# A nanobody on a Ni/Fe hydrogenase: design review

The target is a Ni/Fe hydrogenase from Balneolaceae, possibly one domain of the full protein. Enzymes of this family interconvert hydrogen gas with protons and electrons.

Target sequence: MEKFLLIGVGNSGRADDGLGWLFLDEIKKRYPGIFITEYRYQLQVEDAELISHYDSVLFIDATQEKIPGGCALRPCESSGSFFYSSHLQSPEAIVYLSEELYGRTPVACTLHICGYEWELGEKPEKTALENLERALQLFHDTFFENAGPAIYKQKTEPVTL

The binder is a nanobody of 119 residues, numbered, like the target, sequentially along the chain.

Starting binder sequence: QVQLVESGGGLVQAGGSLRLSCAASGSIGNIVVMGWYRQAPGKQRELVATIDILRSTNYADSVKGRFTISRDNAKNTVYLQMNSLKPEDTAVYYCRHRVAEYGRTTNYWGQGTQVTVSS

Folding the sequences together gives this model.
Amino acid sequence: MEKFLLIGVGNSGRADDGLGWLFLDEIKKRYPGIFITEYRYQLQVEDAELISHYDSVLFIDATQEKIPGGCALRPCESSGSFFYSSHLQSPEAIVYLSEELYGRTPVACTLHICGYEWELGEKPEKTALENLERALQLFHDTFFENAGPAIYKQKTEPVTL
Amino acid sequence: QVQLVESGGGLVQAGGSLRLSCAASGSIGNIVVMGWYRQAPGKQRELVATIDILRSTNYADSVKGRFTISRDNAKNTVYLQMNSLKPEDTAVYYCRHRVAEYGRTTNYWGQGTQVTVSS
């Protein structure tokens, strides 16, 4: 069994910045006991050690970027240039540190979910929740077909009566 | 739109090897799954192998241990190394890319390349 880790990143207290955590909440509801999940307020250097024990990592985070269709799944490549600044603990920096400090680099990608409301105390915006559903569908379409014989693909095909 | 071009097919003796490749061109979004399918005469198209954006793989039971799928994201190219070929592997091989766009996925198919394995 390949070890696959899901890391949801959120900034507590800000509406759509919680989308990464909401994504994980939905994953646990829809696929109970199947996926290993970790919730993070922000990525930390210690996460480089954590991910070094996994074959694959998916980071899930809200973005202010305007992405056609409201979400995107993108490769996460190791980058030493972000390491020098130490200003942000990006997924790319964590992957770089995993290689540099522990001699292991998981294969990683990031699922970006577009958000629109970032104010303290606000509820997630309706369009952002629609993007969350699209991100869940993209996750299913990408990983379940490839993770084994069509268990969840069978569940998504309509039964015509 | 994405265009897929297969190469590497041909005629080979049983026990031989072939390497298929499929390059994507055109305006390309995120290619989240790449794969190979095949169709023998009189049969339905069947899955051979897939590889996702995290390089996790899935193989048909009939090819496990003999075929290896790989991808090169920089070239938007998928490969199928086919070893220990059998006459039963004779088919048209199609590459498929699943591309994420506009919050959904779209499958793009190549035109196919013939693989013929003689005894």

The site has a greasy centre and a polar, largely acidic rim. Target strand residues Phe4, Leu58, Leu73, Val107, Ala108 and Cys109 lie near helix residues Leu138, Thr142 and Phe143. Around them sit Glu2, Asp141 and Glu145. In the starting model, binder CDR2 covers the centre through Ile53 and Leu54, while CDR3 residues Arg96 and Arg98 form salt bridges with target Glu145.

All structures and outcomes here are computed from models of the interface; none has been measured.

## 1. I53K and T57D

Applied to this binder, I53K with T57D is predicted to be detrimental to binding the target. Binder Ile53, in CDR2, packs against target Leu73, Arg74, Pro75 and Phe143; Thr57 has no steady contact. Neither new residue is placed reliably. Lysine probably suits this spot poorly, bringing positive charge to a mostly apolar patch beside Arg74. The baseline stays as it is.

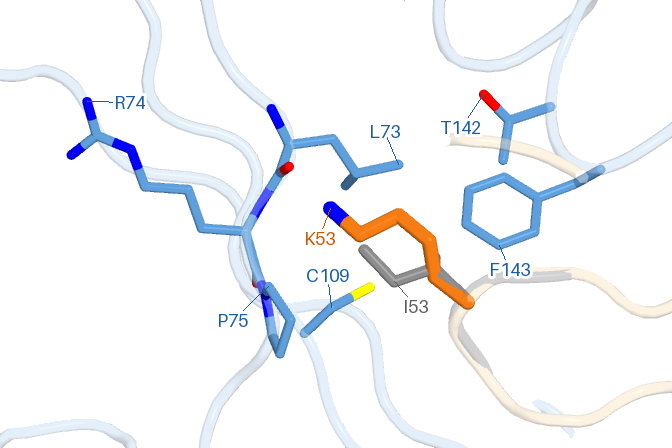
I53K laid onto the earlier pose, with the old side chain gray, the new one orange, and target Leu73, Arg74, Pro75, Cys109, Thr142 and Phe143 blue. Each close-up shows one of several predicted models, with close polar atoms joined by dashes; the text counts only contacts that most of the models share.

## 2. S56F and N107S

Should S56F and N107S be made, recognition of the target is predicted to improve greatly. Binder Ser56, in CDR2, hydrogen-bonds to target Glu2. Phe56 instead packs against target Glu2, Phe4, Ser56 and Tyr152, and neighbouring Arg55 gains contact with Val107. Residue 107, in CDR3, has no steady contact before or after. The broad aromatic ring probably helps by covering more surface, though the two changes are not separated. Both enter the baseline.

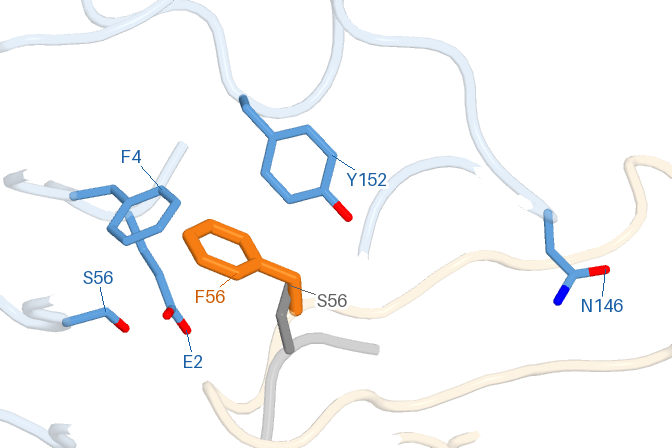
S56F beside target Glu2, Phe4, Ser56, Asn146 and Tyr152.

## 3. V33I and F56S

Should V33I and F56S be adopted, the target is expected to be held far more weakly. Val33, in CDR1, packs on target Thr142, and Phe56 covers Glu2, Phe4, Ser56 and Tyr152. The model places neither replacement with confidence. Returning to small, polar serine probably gives up the aromatic packing, but V33I may share the blame. Neither change is kept.

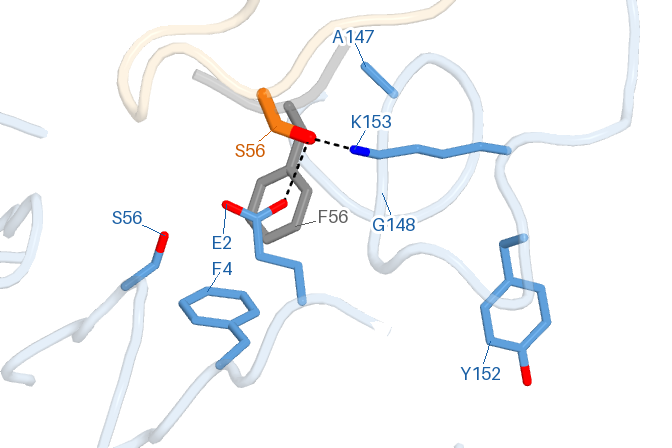
F56S beside target Glu2, Phe4, Ser56, Ala147, Gly148, Tyr152 and Lys153.

## 4. I53L and Y102H

The I53L and Y102H substitutions sharply reduce predicted affinity for the target. In the baseline, Ile53 packs on target Pro75, Cys109 and Phe143; Leu53 keeps Cys109, gains Leu73 and loses the other two. In CDR3, His102 still packs on Pro68, as Tyr102 does. Elsewhere, Asn30 gains a hydrogen bond to the backbone of Leu73, but Val32, Leu47 and Arg55 each lose a contact. Leucine is as greasy as isoleucine, so its different shape may matter, yet these shifts don't fully explain so large a loss. The baseline stands.

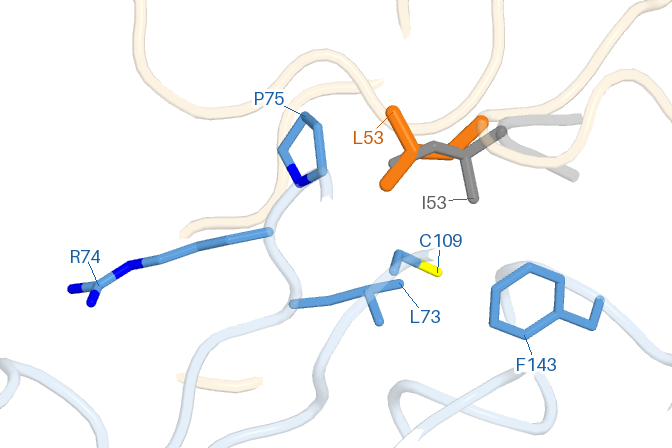
I53L beside target Leu73, Arg74, Pro75, Cys109 and Phe143.

## 5. I53D and R96K

Here's my read on I53D with R96K: probably a large loss in predicted affinity. Ile53 again starts on Pro75, Cys109 and Phe143, while Arg96 forms a salt bridge with target Glu145. Neither new side chain has a dependable position. Lysine retains the positive charge, so aspartate's charge in a greasy setting is the likelier problem, though the pair can't be untangled. Both changes are dropped.

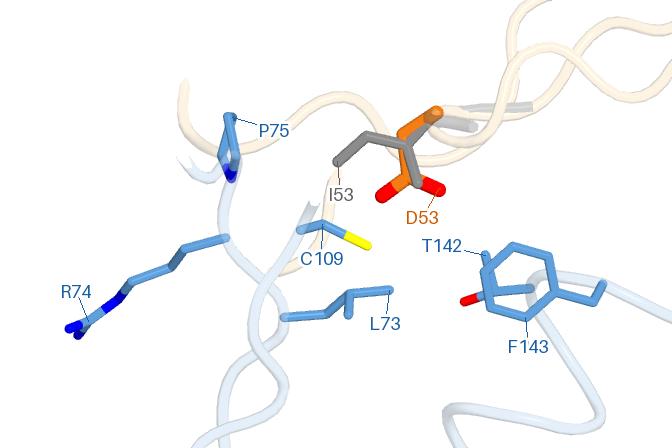
I53D laid onto the earlier pose, beside target Leu73, Arg74, Pro75, Cys109, Thr142 and Phe143.

## 6. L54I and N58Q

The predicted outcome of L54I and N58Q for engagement of the target is a large loss. Leu54, in CDR2, packs on Phe4, Ser56, Val107, Ala108, Cys109 and Phe143, and its backbone hydrogen-bonds to target Ser56. Asn58 hydrogen-bonds to the backbone of Asn146 and packs on Ala147. Both replacements are chemically close to the originals, and with neither reliably placed, the contacts can't say which one hurts. The baseline is unchanged.

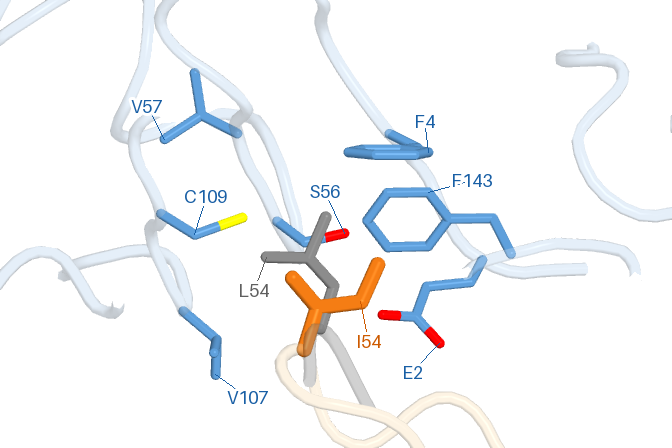
L54I beside target Glu2, Phe4, Ser56, Val57, Val107, Cys109 and Phe143.

## 7. V32I and D52N

Applied to this binder, V32I with D52N is predicted to be beneficial for binding the target. In CDR1, Val32 packs on Leu73 and Thr142; Ile32 reaches Leu138, Asp141 and Thr142. In CDR2, Asp52 packs on Phe143 and hydrogen-bonds to Tyr152; Asn52 instead packs on Thr142 and hydrogen-bonds to its backbone. Arg98 gains a salt bridge with Asp141, while Ile53, Leu54 and Arg55 each lose a contact. Removing a negative charge near an acidic rim may help, but the credit is shared. Both changes join the baseline.

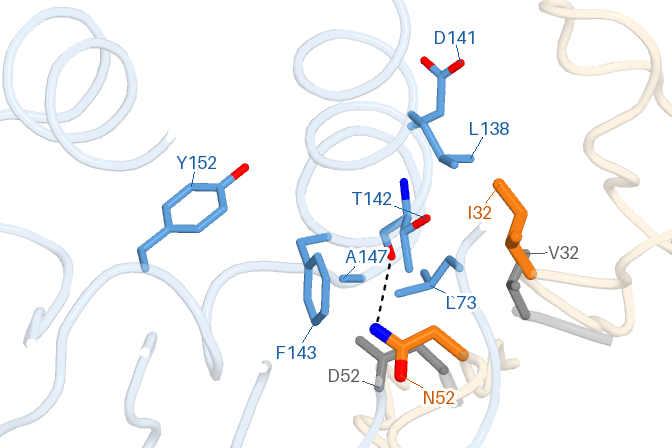
V32I and D52N beside target Leu73, Leu138, Asp141, Thr142, Phe143, Ala147 and Tyr152.

## 8. R98I and G103A

Should R98I and G103A be made, recognition of the target is predicted to deteriorate badly. Arg98, in CDR3, forms salt bridges with target Asp141 and Glu145 and hydrogen-bonds to the backbone of Asp141. Gly103 makes only light contact with Gly69 and Arg134. Neither replacement is confidently placed. Isoleucine can't offer the positive charge that these acids favour, which probably accounts for much of the loss. The baseline remains.

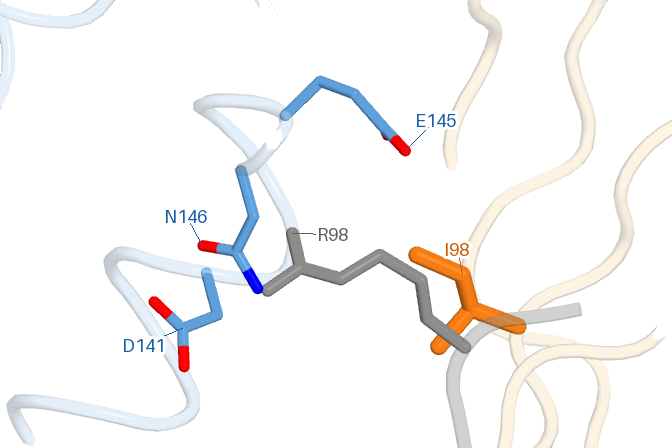
R98I beside target Asp141, Glu145 and Asn146.

## 9. L54F and Y102R

Should L54F and Y102R be adopted, the target is expected to be held about equally tightly. Phe54 keeps Phe4, Cys109 and Phe143, gives up Val107 and Ala108, and gains Leu58, Leu73, Phe139 and Thr142. Arg102 has only a light touch on Pro68 and Gly69, where Tyr102 packs on Pro68. Ile32 and Val33 also lose contacts with the helix. Phenylalanine is greasy enough for this pocket, and its gains may be offset elsewhere. With no clear advantage, neither change is carried forward.

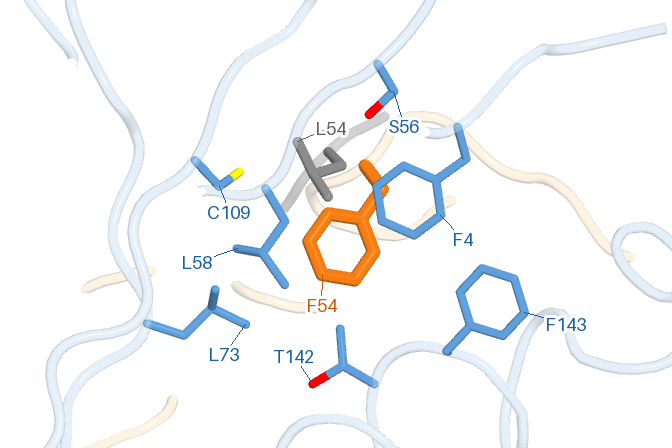
L54F beside target Phe4, Ser56, Leu58, Leu73, Cys109, Thr142 and Phe143.

## 10. L54D and R55G

The L54D and R55G substitutions strongly reduce predicted affinity for the target. Leu54 sits against Phe4, Val107, Ala108, Cys109 and Phe143, whereas Arg55 only grazes Val107. Neither new residue settles into a trustworthy position. Placing a charged aspartate among greasy target residues is the probable main cost, though R55G isn't ruled out. The baseline holds.

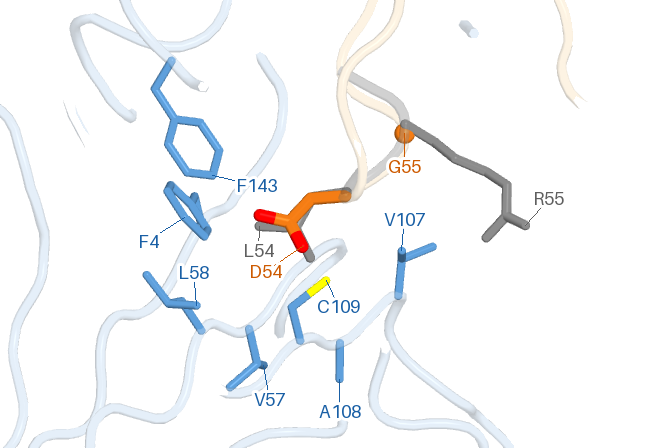
L54D and R55G laid onto the earlier pose, beside target Phe4, Val57, Leu58, Val107, Ala108, Cys109 and Phe143.

## 11. L54H and F56W

Here's my read on L54H with F56W: probably a large loss in predicted affinity. Leu54 fills the same greasy pocket, and Phe56 packs on Phe4, Ser56 and Phe143. The model is unsure where either replacement goes. Histidine is more polar than leucine and probably fits the pocket less well; tryptophan stays aromatic but is bulkier, and its own effect is unknown. The baseline is retained.

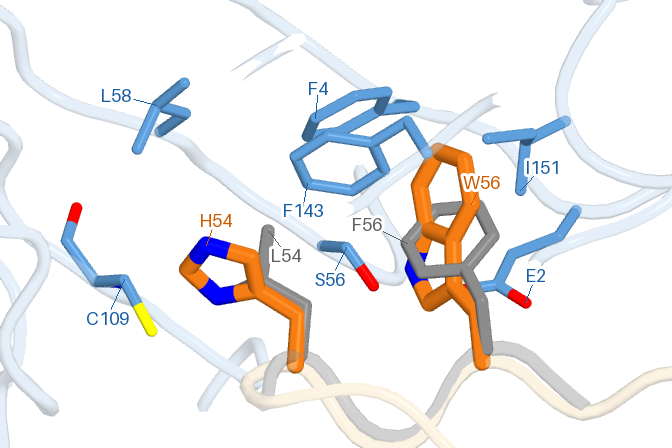
L54H and F56W laid onto the earlier pose, beside target Glu2, Phe4, Ser56, Leu58, Cys109, Phe143 and Ile151.

## 12. N58H and R96D

The predicted outcome of N58H and R96D for engagement of the target is a loss. His58 packs on Asn146, which Asn58 only brushes; residue 96 has no steady contact in either model. The binder also shifts, losing contacts from Ile32 to Asp141 and from Val33 and Asn52 to Thr142, while Ile32, Ile53 and Ala100 gain others. Aspartate's negative charge probably sits badly near the acidic rim. Neither change is taken up.

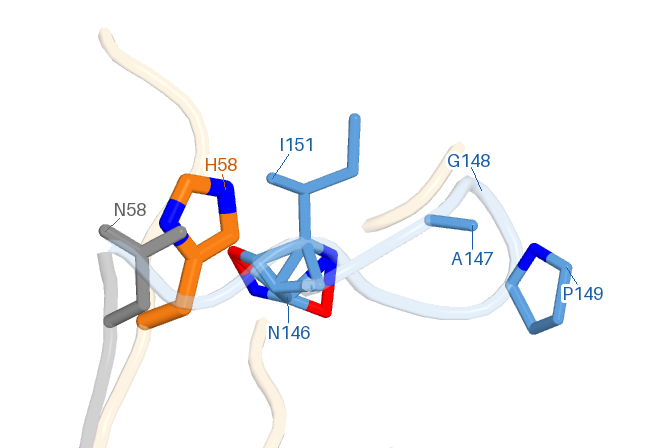
N58H beside target Asn146, Ala147, Gly148, Pro149 and Ile151.

## 13. R98Y and A100L

Applied to this binder, R98Y with A100L is predicted to be strongly detrimental to binding the target. Arg98's salt bridges with Asp141 and Glu145 vanish, and Tyr98 merely skims Asn146. Leu100 packs on Ala72 and Leu138, more than Ala100 manages. The binder shifts, and Thr105 loses its hydrogen bond to Asp141. Extra greasy contact probably doesn't repay the lost positive charge. The baseline stays in place.

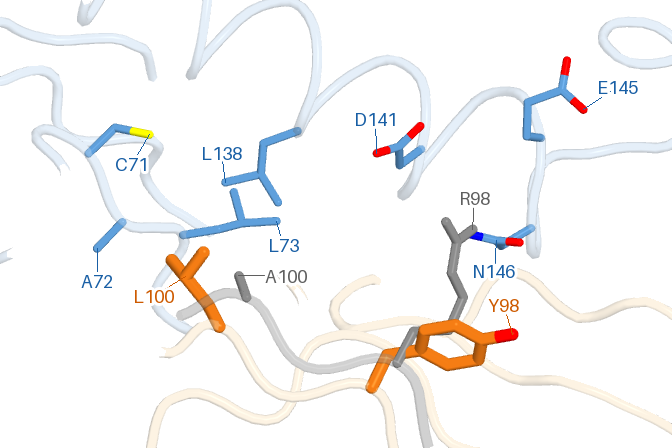
R98Y and A100L beside target Cys71, Ala72, Leu73, Leu138, Asp141, Glu145 and Asn146.

## 14. L54P

Should L54P be made, recognition of the target is predicted to deteriorate badly. This change stands alone, so the loss belongs to position 54. Leu54 packs on Phe4, Val107, Ala108, Cys109 and Phe143; Pro54 has no reliable placement. Proline is smaller and more rigid, so it probably fills the pocket less well. Leucine remains in the baseline.

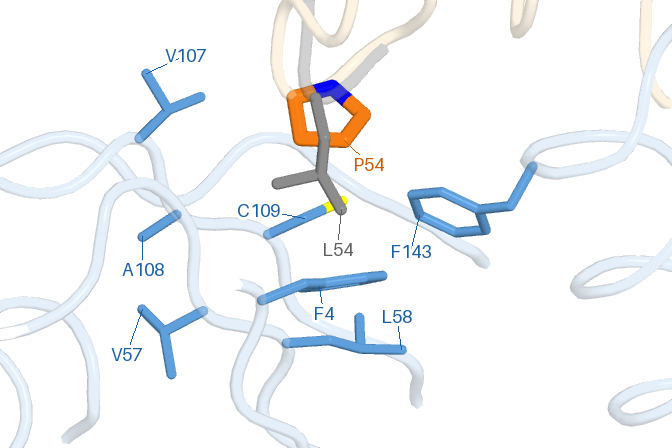
L54P beside target Phe4, Val57, Leu58, Val107, Ala108, Cys109 and Phe143.

## 15. R55D

Should R55D be adopted, the target is expected to be held more tightly. Arg55, in CDR2, lightly touches Val107; Asp55 lightly touches both Val107 and Glu2. The change is tested alone, so the gain is its own, but such slight contacts don't explain it, particularly with acidic Glu2 nearby. It enters the baseline.

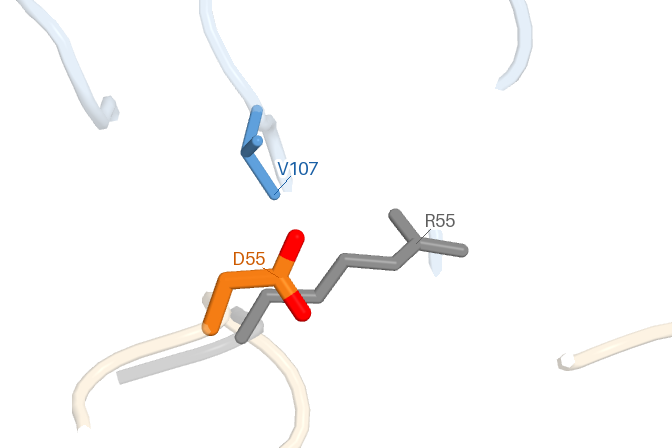
R55D beside target Val107.

## The final design

The best design carries V32I, D52N, R55D, S56F and N107S, and is predicted to bind far better than the start.

Final binder sequence: QVQLVESGGGLVQAGGSLRLSCAASGSIGNIIVMGWYRQAPGKQRELVATINILDFTNYADSVKGRFTISRDNAKNTVYLQMNSLKPEDTAVYYCRHRVAEYGRTTSYWGQGTQVTVSS

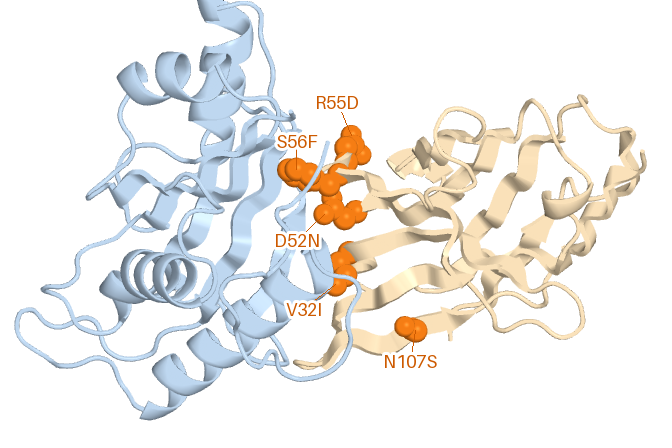
The whole final complex, with the target pale blue, the binder pale orange, and the side chains that differ from the start as orange spheres.

## What this target wants from a binder

The predictions favour a greasy CDR2 centre flanked by positive charge in CDR3. Position 54 needs a large hydrophobic side chain: leucine serves well, phenylalanine appears tolerable, and proline fails alone. Aspartate, histidine and even isoleucine fail there in company. Position 53 favours isoleucine; lysine, aspartate and leucine all coincide with losses, each alongside a second change.

Phenylalanine at 56 looks valuable against Glu2, Phe4 and Phe143, though it was never tested alone. Arginine at 98 should stay, to meet Asp141 and Glu145; both replacements lose heavily, again in pairs. At 96, keeping arginine is the cautious choice. Isoleucine at 32 and asparagine at 52 work as a pair against the helix around Thr142, and aspartate at 55 helps for reasons still unclear.

Above all, avoid charge or polarity in the greasy centre, and avoid losing positive charge beside the acidic rim.